# Substitutions in a minibinder against a Staphylococcus protein adenylyltransferase

Target, a Staphylococcus protein adenylyltransferase: MKYKATFQDEYLIDSNLLGAKTIDELERLEKVAFYFAEGLMEAEGYDFLFPLTISSIKLLHKKLFEKIYSFAGEFRDVSLMKENTHFCEPQYINTHINKLIENFILENEWSDIKIAAEKLTYYKTELNMIHPFREGNGRTIRLIIKEIAKLKGYEWRTDLLDRESYLEAMRESSWNEDALIKIFDDTLFLS

Starting minibinder, 63 residues: MLDEVKKAINSSPSSRSRKRRALKAAKALEEYFKDTDNPEIEKFLLQMFEDFLKKVIGIDFDF

Here is the predicted structure of the unmutated complex.
Amino acid sequence: MKYKATFQDEYLIDSNLLGAKTIDELERLEKVAFYFAEGLMEAEGYDFLFPLTISSIKLLHKKLFEKIYSFAGEFRDVSLMKENTHFCEPQYINTHINKLIENFILENEWSDIKIAAEKLTYYKTELNMIHPFREGNGRTIRLIIKEIAKLKGYEWRTDLLDRESYLEAMRESSWNEDALIKIFDDTLFLS
Amino acid sequence: MLDEVKKAINSSPSSRSRKRRALKAAKALEEYFKDTDNPEIEKFLLQMFEDFLKKVIGIDFDF
């Protein structure tokens, strides 16, 4: 389904710091600006992200989007829906992220790629269903998952992803994680 | 203008992976600039690129 939240496009245009006047222009500019922001993050490194906390997750989003959106680093205060998926209600975002963080703190070593694939699928799916930001959730969550994998001794080669099968696996992950687990199994490597 | 910054990137002591990333960023800017005629946006993107070059490549380039 291609429908966005009723006022999402207007909000993004009103909140963008790039000077875009249309959603198509914003999409083009955002790609370029994000490419710079991601490169700056890679050069700075991700030490600040761990130990994982609500504050470190917000800081990651802020560092990525602070030149792009005025809401960078802030959890949303409105409901969002994409296609037939109702994301976490705003008043529960903190609680659900804290539970996910508690689960992560209790993780042992991930002894092989199969276990890592299952665990990363769990964390990615849970974060995707929380969807804590107004925009930039996919890109922020992808980086969190890459850094979690790295902390556990794995490299997630996102350059090996087939776009169509990845998007389909992501869509299915809310009710069937098998396709996403297979994608991680095929794209994770020991560091 | 971007030809000169590409030379500076290539001459820098930065890693091959960082140079490749910076050269891709330069190419993305060139493609965007072909389709835009908005000096405010161009200035903003060039300022972002200056910050990127300083922090990623270690060069101070003035556009």

The site centred on a helical stretch of the target running from Arg28 to Ala43, with Lys67 nearby. Nonpolar and aromatic residues there (Leu29, Val32, Tyr35, Phe36, Leu40) lay among charged ones (Arg28, Lys31, Glu38, Glu42), and the binder faced them with its second and third helices. All structures and binding effects described here came from prediction, not laboratory measurement.

## 1. Binder position 35

Asparagine was put in place of Asp35, a second-helix residue that only grazed target Arg28. The predicted effect on binding was a wash, and the starting sequence remained the working design. Asn35 made no lasting target contact, which suggested that the lost charge had contributed little.

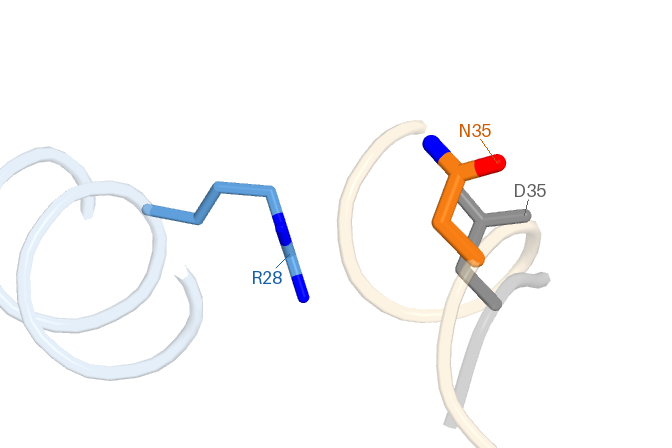
Asparagine in place of binder Asp35 near target Arg28, with the old side chain gray, the new one orange and target residues blue. The close-ups each come from a single predicted structure, whose polar contacts are dashed; the text goes by what most predictions agree on, which may be fewer bonds.

## 2. Binder positions 45 and 49

This design had alanine in place of Leu45 and tryptophan in place of Phe49, third-helix residues that had rested on target Leu29 and Phe36, respectively. With both made, predicted binding went down, and they were dropped. No reliable bound arrangement emerged. A cavity left by alanine or crowding by tryptophan could each have disturbed the nonpolar contact.

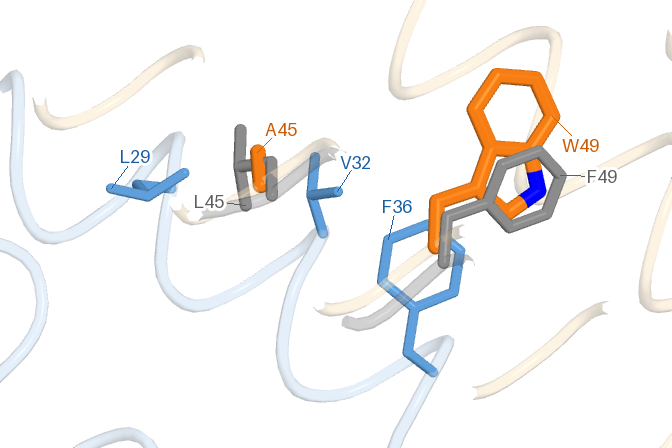
Alanine and tryptophan in place of binder Leu45 and Phe49, with target Leu29, Val32 and Phe36.

## 3. Binder position 24

Leucine was put in place of Lys24, which lay against target Tyr35 from the second helix. The prediction was flat, and lysine stayed. Leu24 met the same ring, plausibly standing in for the hydrocarbon stretch of lysine.

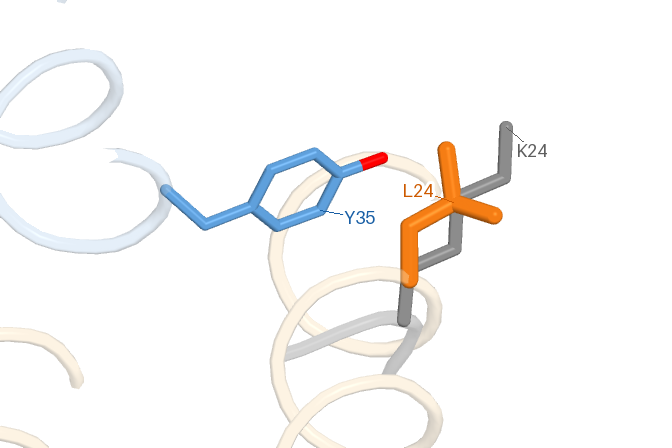
Leucine in place of binder Lys24, with target Tyr35.

## 4. Binder position 48

Glutamate was put in place of Met48, a third-helix residue touching target Ala33, Phe36 and Lys67. For this binder, the substitution was predicted to help binding, and it entered the working design. Glu48 gave up Ala33, kept the other two contacts and formed a salt bridge with Lys67, while binder Asp51 lost its own bridge to that lysine. Glutamate probably suited this border position because its methylenes could cover the ring as its carboxylate reached the charge.

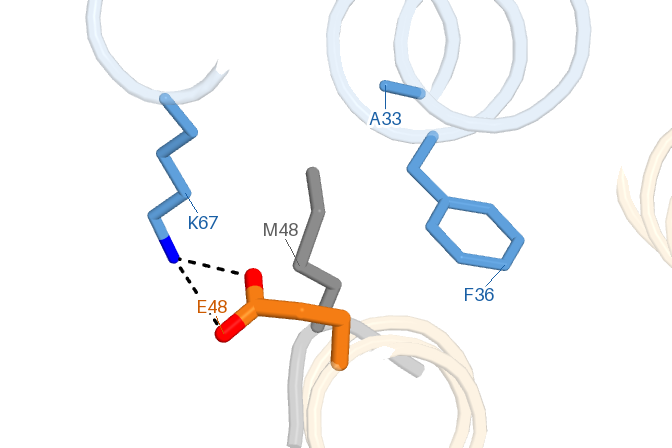
Glutamate in place of binder Met48, with target Ala33, Phe36 and Lys67.

## 5. Binder position 24

Leucine in place of Lys24, the neighbour of target Tyr35, was tried again, now alongside Glu48. This variant was expected to bind more strongly than the working design, and it was adopted. Leu24 still lay on Tyr35, while binder Tyr32 gained contact with target Glu25 and a backbone hydrogen bond to Arg28. The unchanged contact at position 24 did not explain the difference from design 3, though a small shift in binder placement might have.

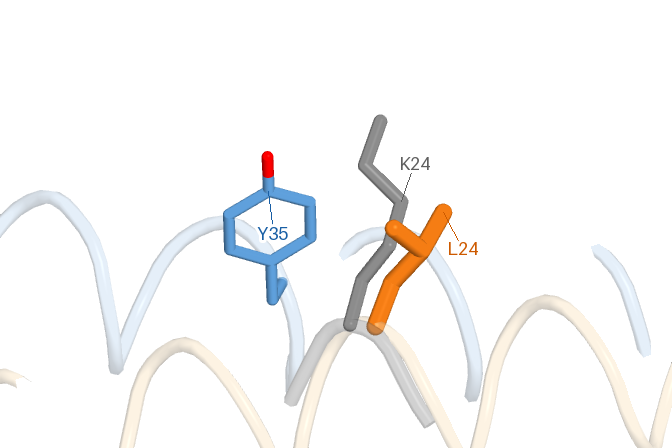
Leucine in place of binder Lys24, beside target Tyr35.

## 6. Binder position 32

Arginine was put in place of Tyr32, a second-helix residue that touched target Glu25, Arg28 and Leu29 and was hydrogen-bonded to the first two. Modelling placed this design far below the working design, so tyrosine stayed. The complex could not be modelled with confidence. A positive charge was presumably ill suited to lying beside target Arg28 and over nonpolar Leu29.

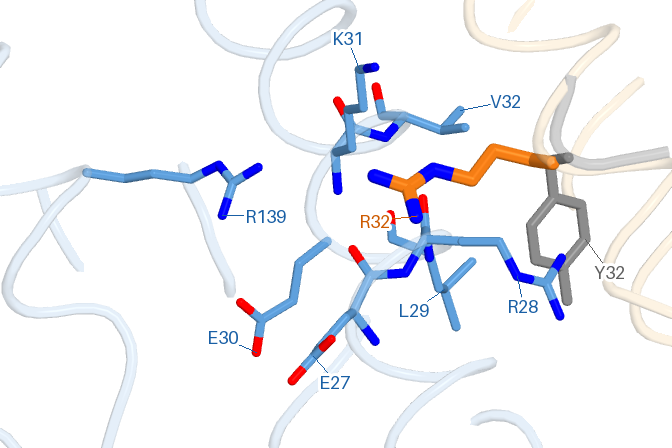
Arginine in place of binder Tyr32, overlaid on the earlier design's pose, with target residues Glu27 to Val32 and Arg139.

## 7. Binder positions 17 and 35

The second helix received glutamate in place of Ser17, which had no stable target contact, and asparagine in place of Asp35, which brushed target Arg28. The pair was a probable improvement in predicted binding and was carried forward. Glu17 found no steady partner, but Asn35 settled against Arg28 with a backbone hydrogen bond. Binder Thr36 and Asn38 gained hydrogen bonds to target Arg28 and Glu25, respectively, although Tyr32 lost its bond to Arg28. This polar network may have helped, but asparagine alone had been neutral in design 1, and neither substitution could be credited separately.

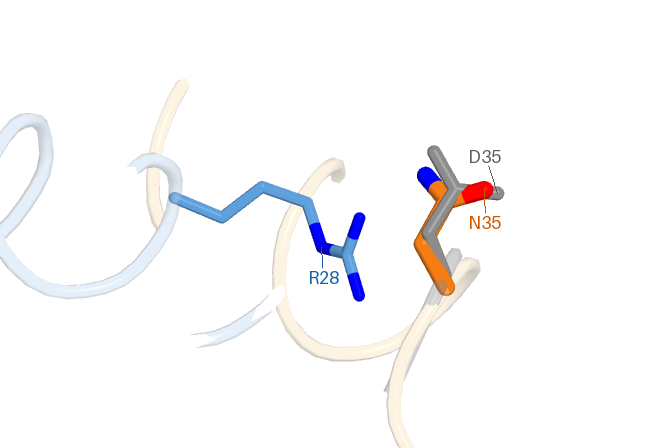
Asparagine in place of binder Asp35, with target Arg28.

## 8. Binder positions 36 and 56

Glycine was put in place of Thr36, a loop residue that touched target Glu25 and hydrogen-bonded to Arg28, and phenylalanine in place of Val56, which met target Leu40 from the third helix. When both were made, computed binding fell, and neither was kept. Gly36 scarcely reached Arg28, Phe56 lay on target Gly39 and Glu42, and binder Arg18 lost its hold on target Ala43. A looser loop or a ring that displaced that end of the binder could have been responsible.

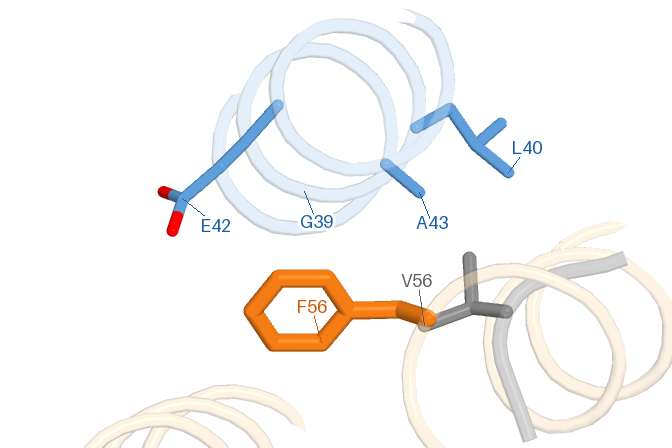
Phenylalanine in place of binder Val56, with target Gly39, Leu40, Glu42 and Ala43.

## 9. Binder position 41

Arginine was put in place of Ile41, a third-helix residue nestled against target Leu18, Ala20 and Leu29. Predicted binding was sharply down, and isoleucine was retained. No dependable complex was obtained. The likely cause was a long, charged side chain forced into a nonpolar patch, where it would lose its contact with water.

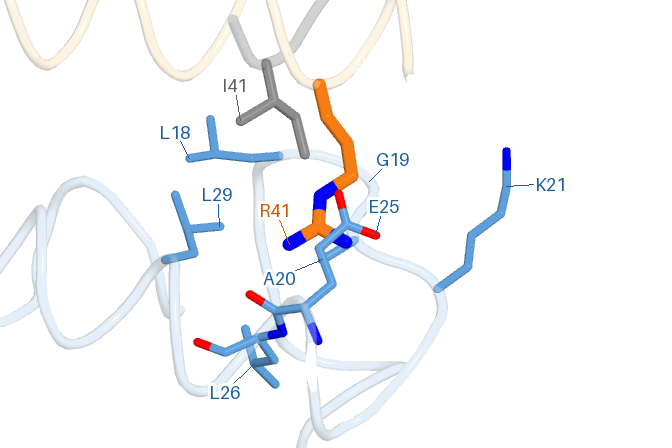
Arginine in place of binder Ile41, overlaid on the earlier design's pose, with target residues including Leu18, Ala20 and Leu29.

## 10. Binder positions 29, 49 and 52

This design had alanine in place of Leu29, glutamine in place of Phe49 and tryptophan in place of Phe52. All three original residues touched target Phe36, and Phe52 also covered Gly39. The combination was predicted to hinder binding severely and was discarded. Its placement on the target was uncertain. Making one side chain smaller, one polar and one bulkier probably dismantled the enclosure around Phe36, though their separate effects were unknown.

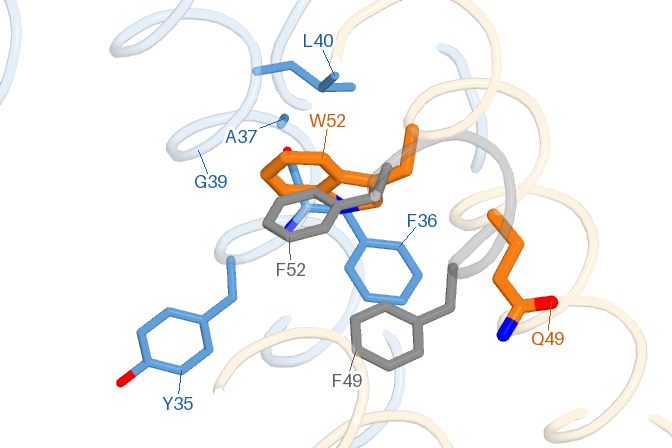
Tryptophan and glutamine in place of binder Phe52 and Phe49, overlaid on the earlier design's pose, with target Tyr35, Phe36, Ala37, Gly39 and Leu40.

## 11. Binder position 25

Valine was put in place of Ala25, which faced target Phe36 from the second helix. The variant was expected to bind more weakly than the working design and was set aside. Val25 touched both Tyr35 and Phe36, and further contacts appeared elsewhere, so the contacts alone did not account for the decline. A branched side chain may have fitted this close approach poorly, and valine also favors helices less than alanine does.

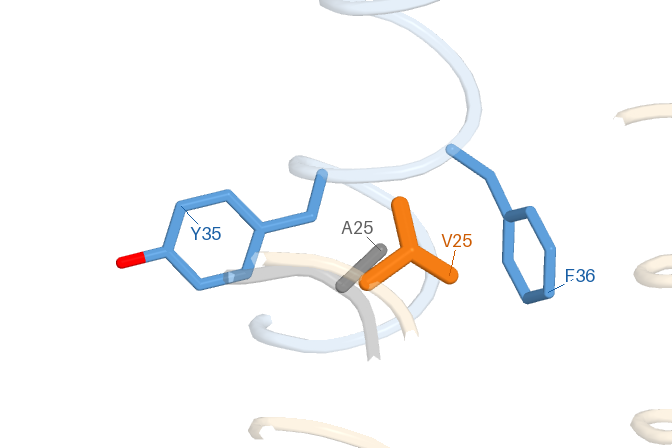
Valine in place of binder Ala25, with target Tyr35 and Phe36.

## 12. Binder positions 21 and 31

The second helix received leucine in place of Arg21 and aspartate in place of Glu31. Arg21 had formed salt bridges with target Glu38 and Glu42 but lay near Lys146, and Glu31 had paired with target Lys31. Modelling put this design above the working design, which it replaced. Leu21 lay across Glu38, Gly39 and Glu42, while Asp31 paired with target Arg28, which lost its hydrogen bonds to binder Asn35 and Thr36. Covering the surface at Gly39, relieving repulsion from Lys146 or forming the new ion pair might each have outweighed the lost bridges.

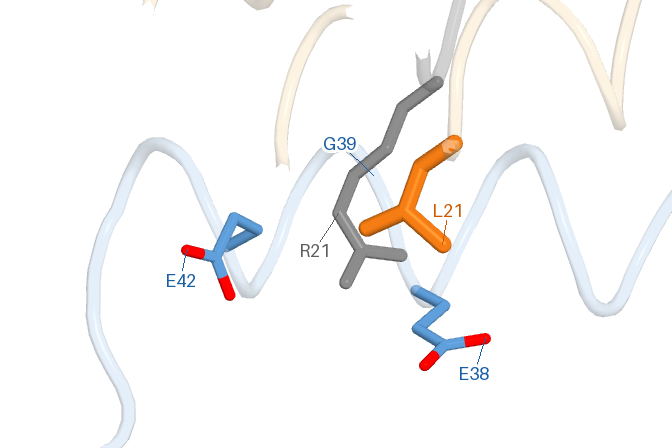
Leucine in place of binder Arg21, with target Glu38, Gly39 and Glu42.

## 13. Binder position 52

Valine was put in place of Phe52, which covered target Phe36 and Gly39 from the third helix. The prediction indicated a probable wash, and the working design was unchanged. Val52 kept Phe36 and exchanged Gly39 for Leu40, suggesting that a smaller nonpolar group sufficed here.

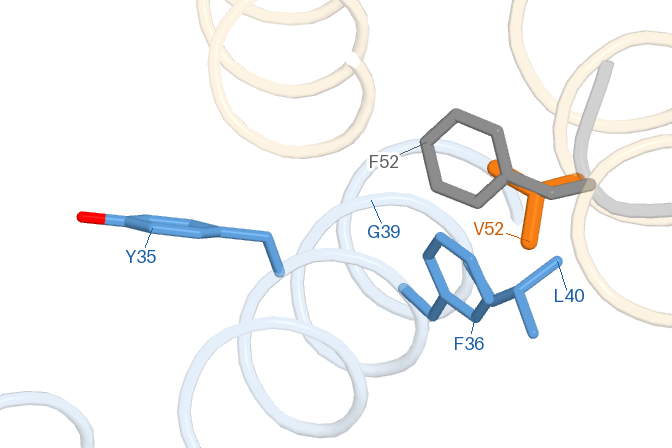
Valine in place of binder Phe52, with target Tyr35, Phe36, Gly39 and Leu40.

## 14. Binder positions 24 and 25

Histidine was put in place of Leu24, which touched target Tyr35, and leucine in place of Ala25, which by then touched Tyr35 and Phe36. With these substitutions, predicted binding dropped, and they were not retained. His24 stayed on Tyr35 and Leu25 additionally reached target Val32, but binder Ala28 and Leu29 lost Tyr35 and Phe36, respectively. As in design 11, extra bulk at position 25 may have spoiled the fit, although histidine could also have contributed.

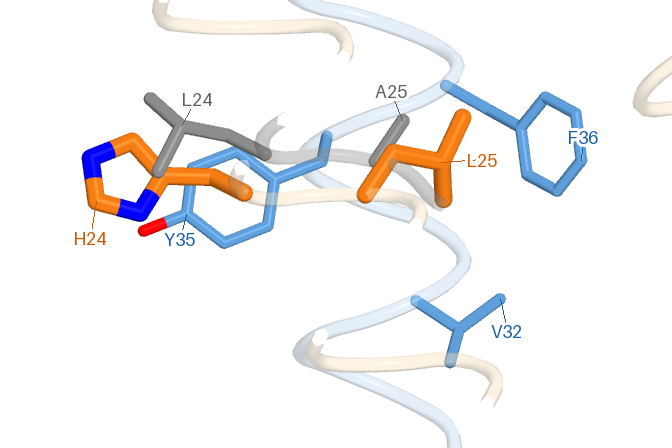
Histidine and leucine in place of binder Leu24 and Ala25, with target Val32, Tyr35 and Phe36.

## 15. Binder positions 32, 36 and 52

This design had leucine in place of Tyr32, serine in place of Thr36 and valine in place of Phe52. Tyr32 had touched target Arg28 and Leu29 and hydrogen-bonded to Glu25, Thr36 had touched Glu25, and Phe52 had covered Phe36 and Gly39. Predicted binding was up, and all three were kept. Leu32 lay against target Arg28, Leu29 and Val32, Ser36 had no stable partner, and Val52 met Phe36 and Leu40. Binder Leu45 gained target Val32, while contacts with target Glu25 and Leu18 were lost. Closer nonpolar packing around Val32 was a plausible cause. Valine alone had been neutral, but the other two substitutions were never isolated.

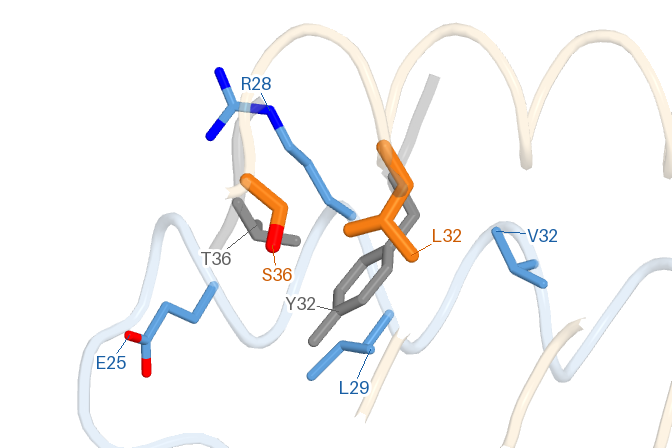
Leucine and serine in place of binder Tyr32 and Thr36, with target Glu25, Arg28, Leu29 and Val32.

## The best design and the target's preferences

Design 15 was the best overall, with a confidently modelled interface and far better predicted binding than the start.

Final sequence: MLDEVKKAINSSPSSRERKRLALLAAKALEDLFKNSDNPEIEKFLLQEFEDVLKKVIGIDFDF

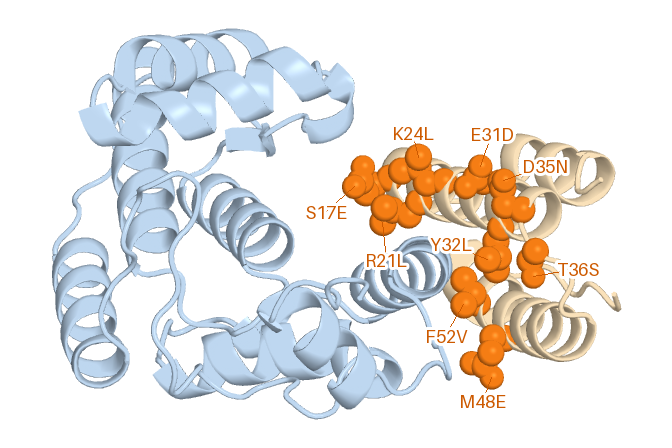
The final complex, with the target pale blue, the binder pale orange and side chains that differ from the start shown as orange spheres.

The predictions favored a nonpolar face along the target helix. Binder Ala25, Leu29, Phe49 and Val52 surrounded target Phe36, Leu24 and Ala28 met Tyr35, and Leu32, Ile41 and Leu45 covered the patch at target Leu29 and Val32. Binder position 25 did best with alanine, whereas position 52 accepted phenylalanine or valine. Charge was favored at the margins, most clearly with Glu48 against target Lys67. Leu21 over target Gly39, along with Glu17, Asp31, Asn35 and Ser36, was supported only in combination.

The predictions most clearly disfavored arginine at binder position 32 or 41. They also argued against enlarging Ala25 and, less specifically, against the combinations that altered Phe49 and its nonpolar neighbours or paired Gly36 with Phe56. A close fit appeared to matter more than added contacts.